Changes to a minibinder against a rubrerythrin domain

The target was a rubrerythrin diiron-binding domain-containing protein from Conexibacter.

Target sequence: MSDETIVAQALALEQVAVESYGAALGGGTPESPLPPRMMEVLRRFRRQERQHVELLASTLDALGGRVAPPPADRAELTRARTTAGLEHSLDRLRTPAEVGRFAIELENAQIARYLDAVGALQDPRLLEIATQVMAAEGQHATVLRGLLSDDVALTVPDAFERGDAPFP

Starting binder: MLTEEEKLAIVLKAAGLVIKALAIAIEKGKIDKKEAKKIYDKNIKLKEENNEFSSVIDIIKSLSFEELLEKAKK

Co-folded model of the target and the binder:
């Protein structure tokens, strides 16, 4: 797989992330509203995903690749999410817990995509970009877990491998 | 407001993912250890420049990159 194709796939998932956070911000109900702290986190993370889109779009353009448009509506977003392996339905954003789990699933998919990319990318400069963006997604996942649990043990990550190594 | 434990968890998770990615890239022959250290140091510098995490970044900087990298290569 070429570096251009890898970057294009990462960009598409980042575009899905921006729109997914948009859907999450519309979540909750009057009976189960999203707390203000969660809303602020979701807005901040959507802004950061937009920054990732801009970076990857610029990177893809520099490689001579075509920047595809983001999902234009809910139906396109649903299809793009399914293609990315995201299983949490856009119809299940009714409580803070559902919104948080939806966002965590998204972040995990992004992390997995970037780990695959660093094993395949040929250009070290692109590998550096993927690594830095993936680090941000790890921060997102940790924050989101903290919103859903007061248990510090559930929010403290294994530092140095696929999530199961003990911290020395 | 984030507690010190939450800040550490956030930065440590990010650093662990970076180390894991660099170990994979070295294993696949994409970069060498010297290049990997440059990428790691850049990531740490970006975290250090973020005042929100400045109180915990020194803990991460005290860890040996070489030891972390070896542990990630399982």
């Amino acid at each position: 797989m070429s570096d251009e194709t890898i970057v294009a796939q990462a960009l598409a998932l980042e575009q899905v992330a921006v729109e997914s956070y948009g859907a999450a911000l519309g979540g909750g109900t009057p009976e189960s509203p999203l707390p203000p702290r969660m809303m602020e986190v979701l807005r901040r993370f959507r802004r950061q995903e937009r920054q990732h889109v801009e970076l990857l779009a610029s990177t893809l353009d520099a490689l001579g690749g075509r920047v595809a448009p983001p999902p234009a509506d809910r139906a396109e977003l649903t299809r793009a999410r399914t293609t990315a392996g995201l299983e949490h339905s856009l119809d299940r954003l009714r409580t803070p817990a559902e919104v948080g789990r939806f966002a965590i699933e998204l972040e995990n998919a992004q992390i997995a995509r970037y780990l695959d990319a660093v094993g395949a990318l040929q250009d070290p400069r692109l590998l550096e970009i993927a690594t830095q963006v993936m680090a941000a997604e790890g921060q997102h996942a940790t924050v989101l877990r903290g919103l859903l649990s007061d248990d510090v043990a559930l929010t403290v990550p294994d530092a140095f491998e696929r999530g199961d190594a003990p911290f020395p | 407001m984030l507690t010190e434990e939450e800040k550490l968890a956030i930065v440590l998770k990010a650093a662990g993912l970076v180390i894991k990615a660099l170990a994979i890239a070295i294993e696949k022959g994409k970069i060498d250890k010297k290049e990997a250290k440059k990428i790691y140091d850049k990531n740490i510098k970006l975290k250090e420049e973020n005042n929100e995490f400045s109180s915990v970044i020194d803990i991460i900087k005290s860890l040996s990159f070489e030891e972390l990298l070896e542990k990630a290569k399982k």

Every structure and every effect on binding described here was a computational prediction, and none was measured.

(1) The first mutant changed the binder's alanine 21 to phenylalanine and asparagine 43 to proline, and it ranked far worse than the starting design. In helix 1, Ala21 had rested on the target's Val118, whereas the ring reached from Tyr114 to Met134. In helix 2, proline largely gave up the contact with target Gln132. The ring may have crowded the interface or proline may have distorted its helix; the pair could not be separated.

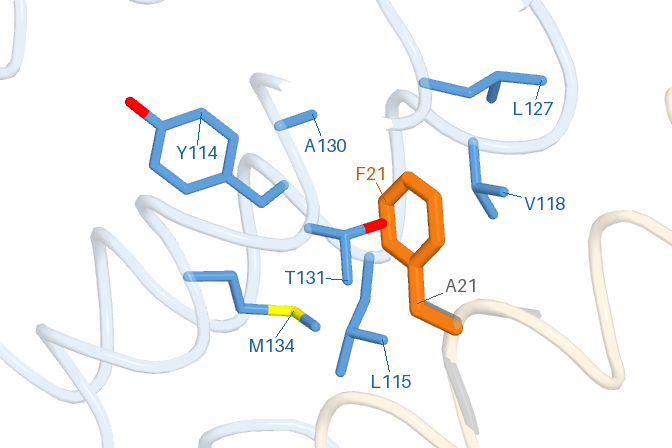
Alanine 21 to phenylalanine near target Tyr114, Val118 and Met134, with the old side chain gray, the new one orange and target residues blue. Dashes in these pictures mark polar contacts in a single prediction; some don't hold up in repeat predictions, and the text doesn't count them.

(2) Changing isoleucine 39 to leucine, in helix 2, was predicted to be deleterious. Isoleucine had lain against both Glu128 and Thr131 of the target, but leucine kept only Glu128. The two are equal in size, so the position of the branch probably mattered.

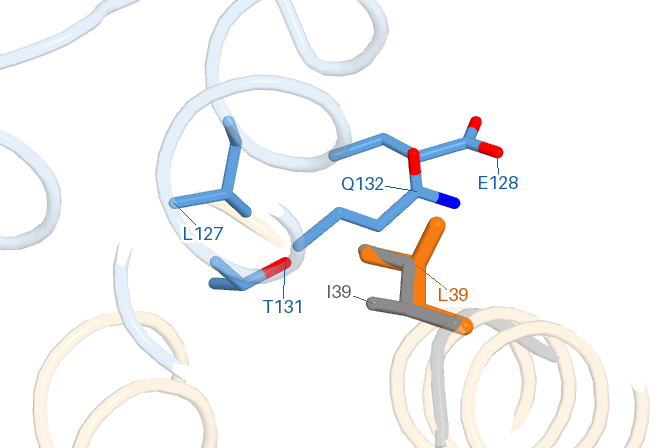
Isoleucine 39 to leucine, with target Glu128, Thr131 and Gln132.

(3) Alanine 9 to tyrosine, in helix 1, was predicted to be neutral. The ring retained alanine's contact with target Val156 and added Val152, while the binder's Lys13 lost target Pro157. The starting design remained the incumbent.

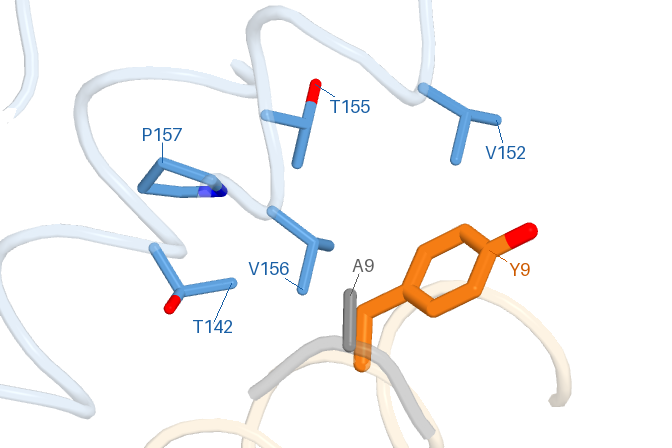
Alanine 9 to tyrosine, with target Val152, Val156 and Pro157.

(4) A mutant combining glutamate 52 to tyrosine with leucine 68 to isoleucine ranked far worse. Glu52, in a loop, had formed a salt bridge with target Arg44, and Leu68, in helix 4, had only grazed target Phe160. Losing the charge pair was a plausible cause, but the complex could not be modelled reliably, and neither change was tried alone.

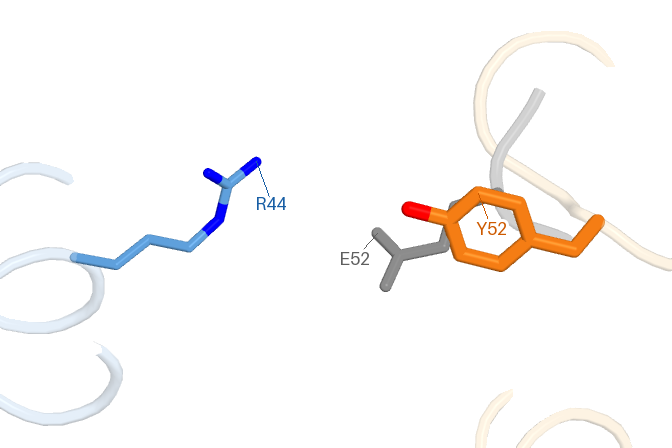
Glutamate 52 to tyrosine, with target Arg44.

(5) Lysine 13 to tyrosine, in helix 1, was expected to enhance affinity, and this mutant became the incumbent. Lysine had touched the target's Gly138 and Pro157; tyrosine kept both and added Val156 and Ala159. A broad ring probably covered these largely nonpolar residues better than a flexible, charged chain. An unfavorable approach between binder Lys20 and target Arg162 also disappeared.

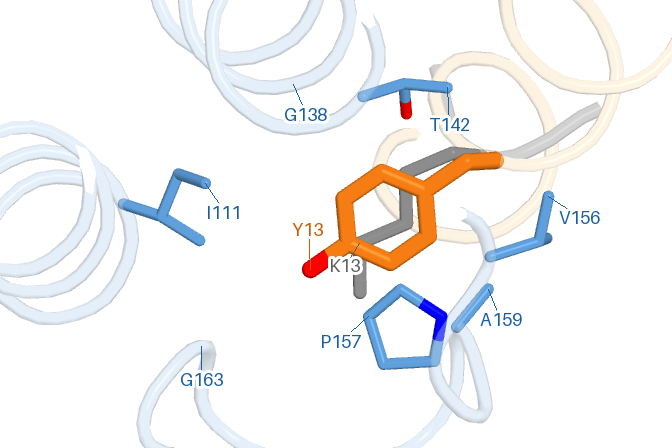
Lysine 13 to tyrosine, with target Gly138, Val156, Pro157 and Ala159.

(6) With the new tyrosine 13 changed to serine, the design was expected to be a much weaker binder. Serine made a hydrogen bond to target Thr142 but abandoned all of the ring's packing, and binder Lys20 again neared target Arg162. This supported the idea that the site rewarded surface coverage more than a hydroxyl group.

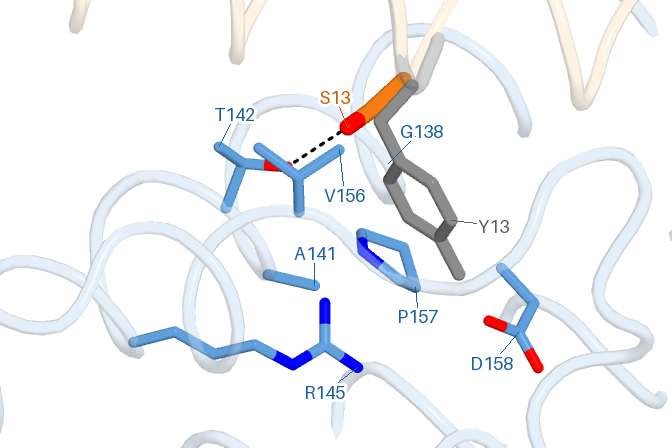
Tyrosine 13 to serine, with target Gly138, Thr142, Val156 and Pro157.

(7) Next came lysine 30 to serine together with lysine 71 to valine, which ranked worse than the incumbent. From its loop, Lys30 had stretched across target Ala120, Leu121 and Leu127; serine offered just a hydrogen bond to the Leu121 backbone. In helix 4, valine settled against target Phe160, which Lys71 had only brushed. The lost packing may have outweighed that gain, although neither change was isolated.

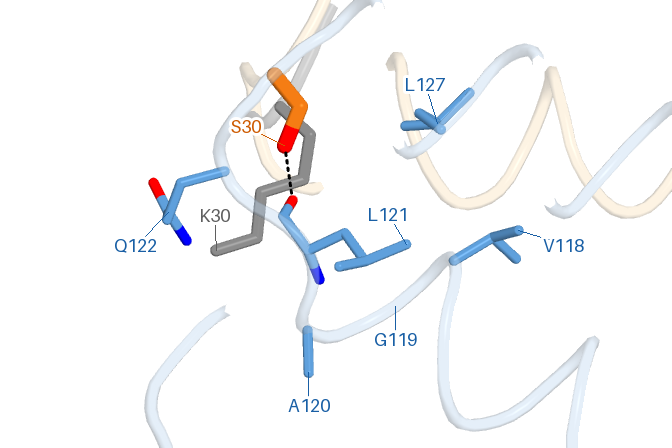
Lysine 30 to serine, with target Ala120, Leu121 and Leu127.

(8) Leucine 22 to proline was predicted to be strongly deleterious, and no dependable binding arrangement emerged. Leu22 had made only marginal contact with target Leu127, so direct packing explained little. Proline cannot donate a backbone hydrogen bond, and it probably disrupted helix 1, which carried much of the interface.

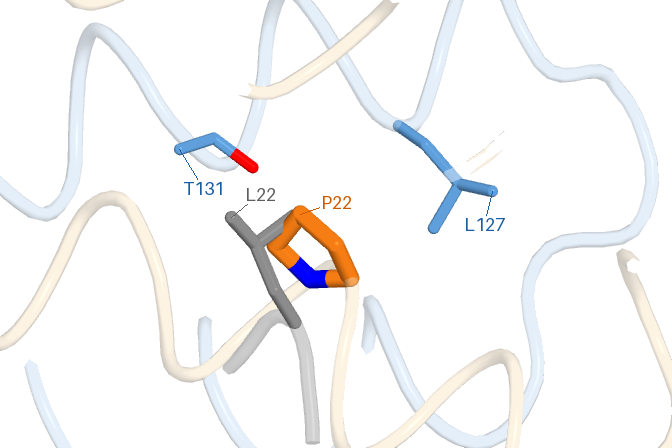
Leucine 22 to proline, with target Leu127 and Thr131.

(9) The ranking stayed about level when phenylalanine 53 was changed to leucine. Both side chains sat in a loop and only skimmed target Gln139, so the ring apparently contributed little that leucine could not. The change was not kept.

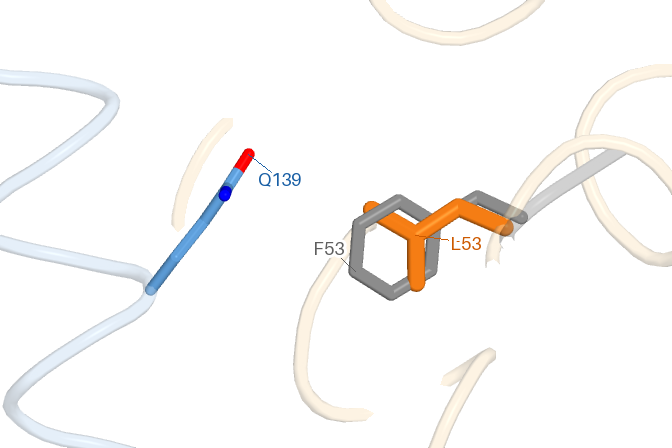
Phenylalanine 53 to leucine, with target Gln139.

(10) Alanine 14 to glycine was expected to reduce affinity sharply. Alanine's methyl group had rested on target Ala135, which glycine scarcely reached. Removing it probably left a gap, and glycine's flexibility may also have loosened helix 1.

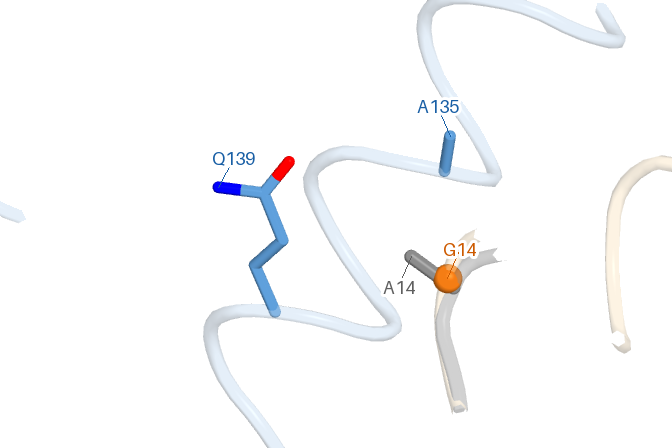
Alanine 14 to glycine, with target Ala135 and Gln139.

(11) Changing lysine 28 to leucine, in helix 1, gave a mutant that ranked far worse. Both residues touched target Gly119, so that contact did not explain the result. Nearby, however, binder Ala25 and Lys30 both lost target Leu127, and Lys30 also lost Leu121, suggesting that the branched side chain unsettled the neighboring packing.

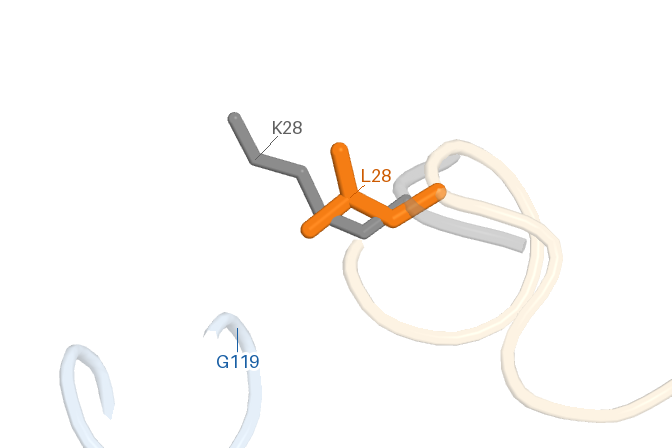
Lysine 28 to leucine, with target Gly119.

(12) Valine 18 to phenylalanine, paired with phenylalanine 53 to tyrosine, was predicted to be highly deleterious. Val18, in helix 1, had sat against target Thr131, while Phe53 had been peripheral. The mutant could not be placed on the target with confidence. Since position 53 had tolerated leucine, crowding at position 18 seemed the likelier cause, though this was unproven.

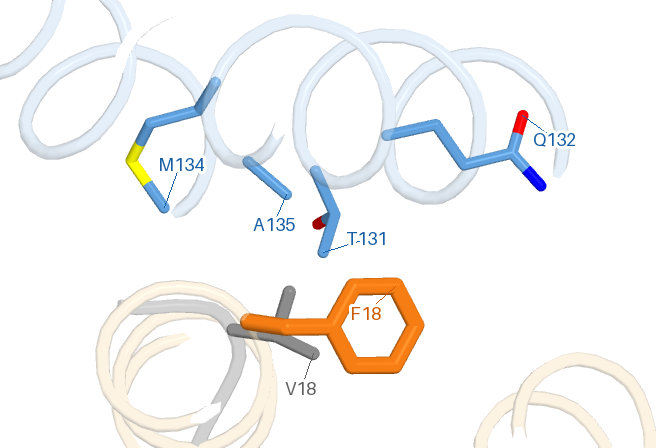
Valine 18 to phenylalanine, with target Thr131, Gln132, Met134 and Ala135.

(13) Alanine 9 to leucine was expected to leave affinity essentially unchanged, and the incumbent stayed. Alanine had only light contact with target Thr142 and Val156 in this background, whereas leucine packed against Val152 and Val156. As with tyrosine, the position seemed to have room for bulk without rewarding it.

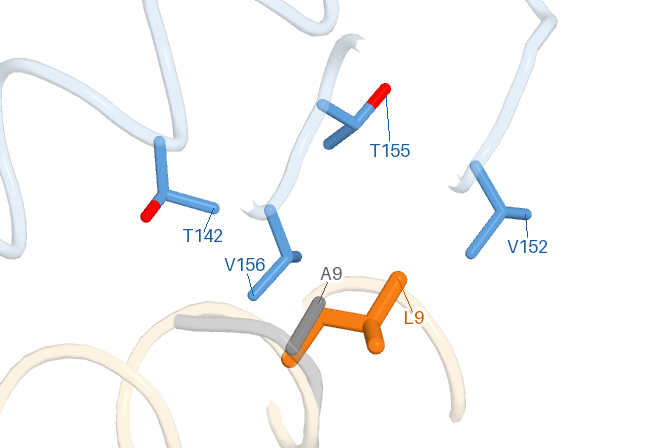
Alanine 9 to leucine, with target Thr142, Val152 and Val156.

(14) When alanine 72 was changed to leucine, in helix 4, the mutant was expected to be a weaker binder. Alanine had touched target Phe160, but leucine found no consistent partner, and binder Tyr13 lost target Ala159. The larger side chain may not have fitted beside this target loop.

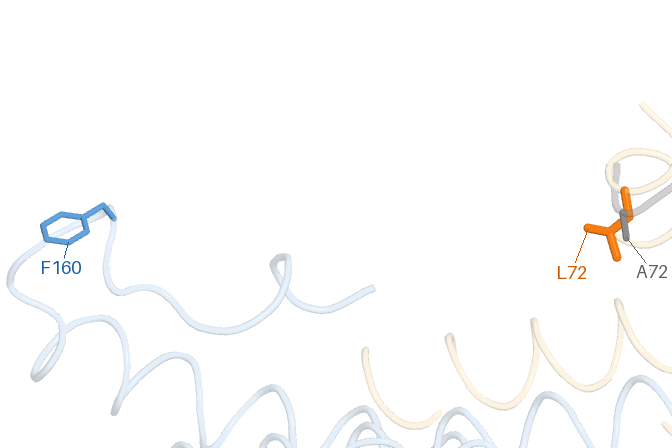
Alanine 72 to leucine, with target Phe160.

(15) The combination of alanine 14 to glutamine and isoleucine 31 to glutamate ranked worse. Glutamine stayed on target Ala135 and added a hydrogen bond to its backbone, but binder Ile10 lost target Thr142 and Val143. At loop position 31, glutamate kept the contact with target Leu127, placing a charge against a hydrophobic side chain. Either the added bulk or that mismatch could have been responsible.

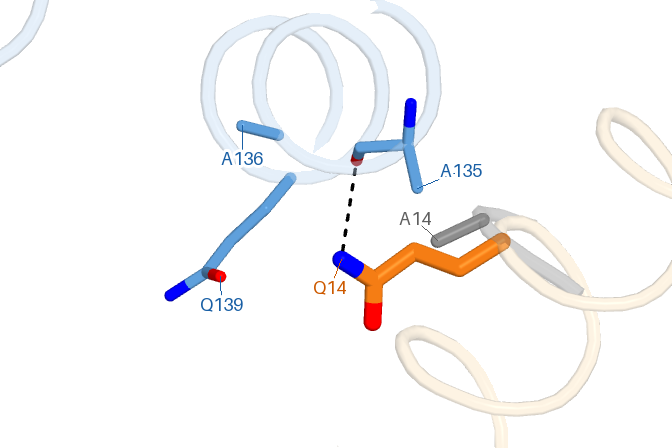
Alanine 14 to glutamine, with target Ala135, Ala136 and Gln139.

(16) Asparagine 43 to phenylalanine with lysine 47 to asparagine, both in helix 2, was predicted to be beneficial, and the mutant replaced the incumbent. Position 43 traded packing and a hydrogen bond with target Gln132 for packing on Ala135. At position 47, asparagine hydrogen-bonded to target Gln139, where lysine had only packed in the incumbent. A ring on a methyl group and an amide facing an amide were both plausible matches, but neither could be credited alone.

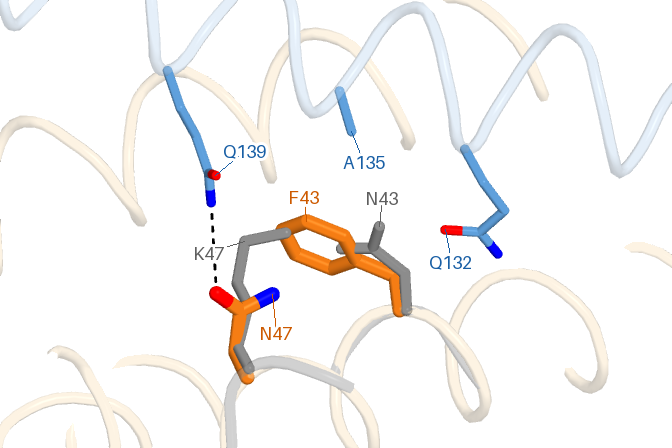
Asparagine 43 to phenylalanine and lysine 47 to asparagine, with target Gln132, Ala135 and Gln139.

(17) Leucine 17 to tyrosine plus phenylalanine 43 to tyrosine was expected to reduce affinity greatly. In helix 1, Tyr17 kept leucine's contact with target Ile111 and extended to Met134 and Gly138, while binder Tyr13 lost Gly138 and Ala159. Tyr43 stayed on target Ala135 and added a hydrogen bond to Gln139. The rings at 13 and 17 may have competed for space, though the change at 43 could also have contributed.

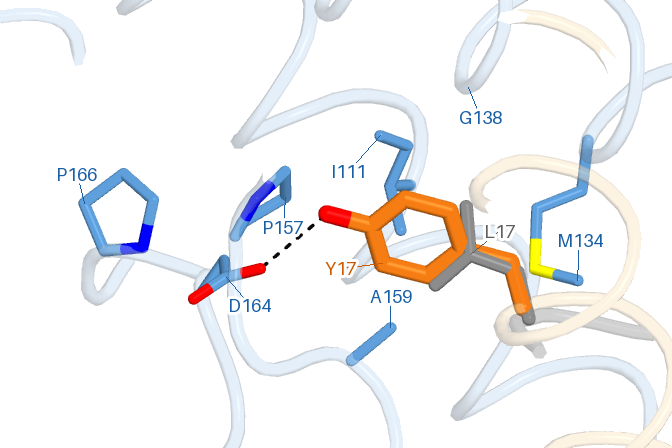
Leucine 17 to tyrosine, with target Ile111, Met134, Gly138 and Ala159.

The best design was mutant 16, which carried lysine 13 to tyrosine, asparagine 43 to phenylalanine and lysine 47 to asparagine. It ranked far better than the start, and its interface was predicted with confidence.

Final binder: MLTEEEKLAIVLYAAGLVIKALAIAIEKGKIDKKEAKKIYDKFIKLNEENNEFSSVIDIIKSLSFEELLEKAKK

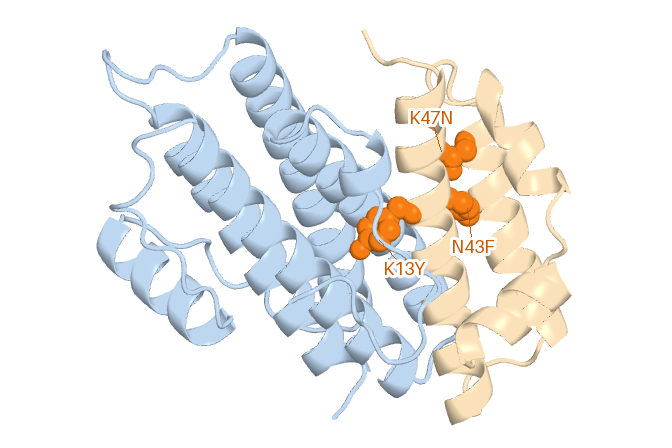
The final complex, with the target pale blue, the binder pale orange and the side chains that differ from the start shown as orange spheres.

Overall, the predictions favored an intact helix 1 lying along the target's helices, with Ile10 on Gln139, Thr142 and Val143, and an aromatic ring at 13 covering Gly138, Pro157 and Ala159. They favored alanine at 14 against Ala135. Leu17 on Ile111, Val18 on Thr131 and Ala21 on Val118 also appeared best left alone, although rings at those positions were tried only alongside other changes.

Beyond that stretch, the preferred binder kept the long chains of Lys28 and Lys30 by target residues 119 to 121, hydrophobic Ile31 on Leu127, and alanine at 72. Its helix 2 placed isoleucine at 39 against Glu128 and Thr131, formed a salt bridge from Lys42 to Glu128, and presented Phe43 and Asn47, as a pair, to Ala135 and Gln139. Extra bulk at position 9 brought no predicted gain. The predictions argued against proline or glycine within helix 1, against trading broad packing for a lone hydrogen bond, and against assuming that a larger side chain with more contacts would fit better.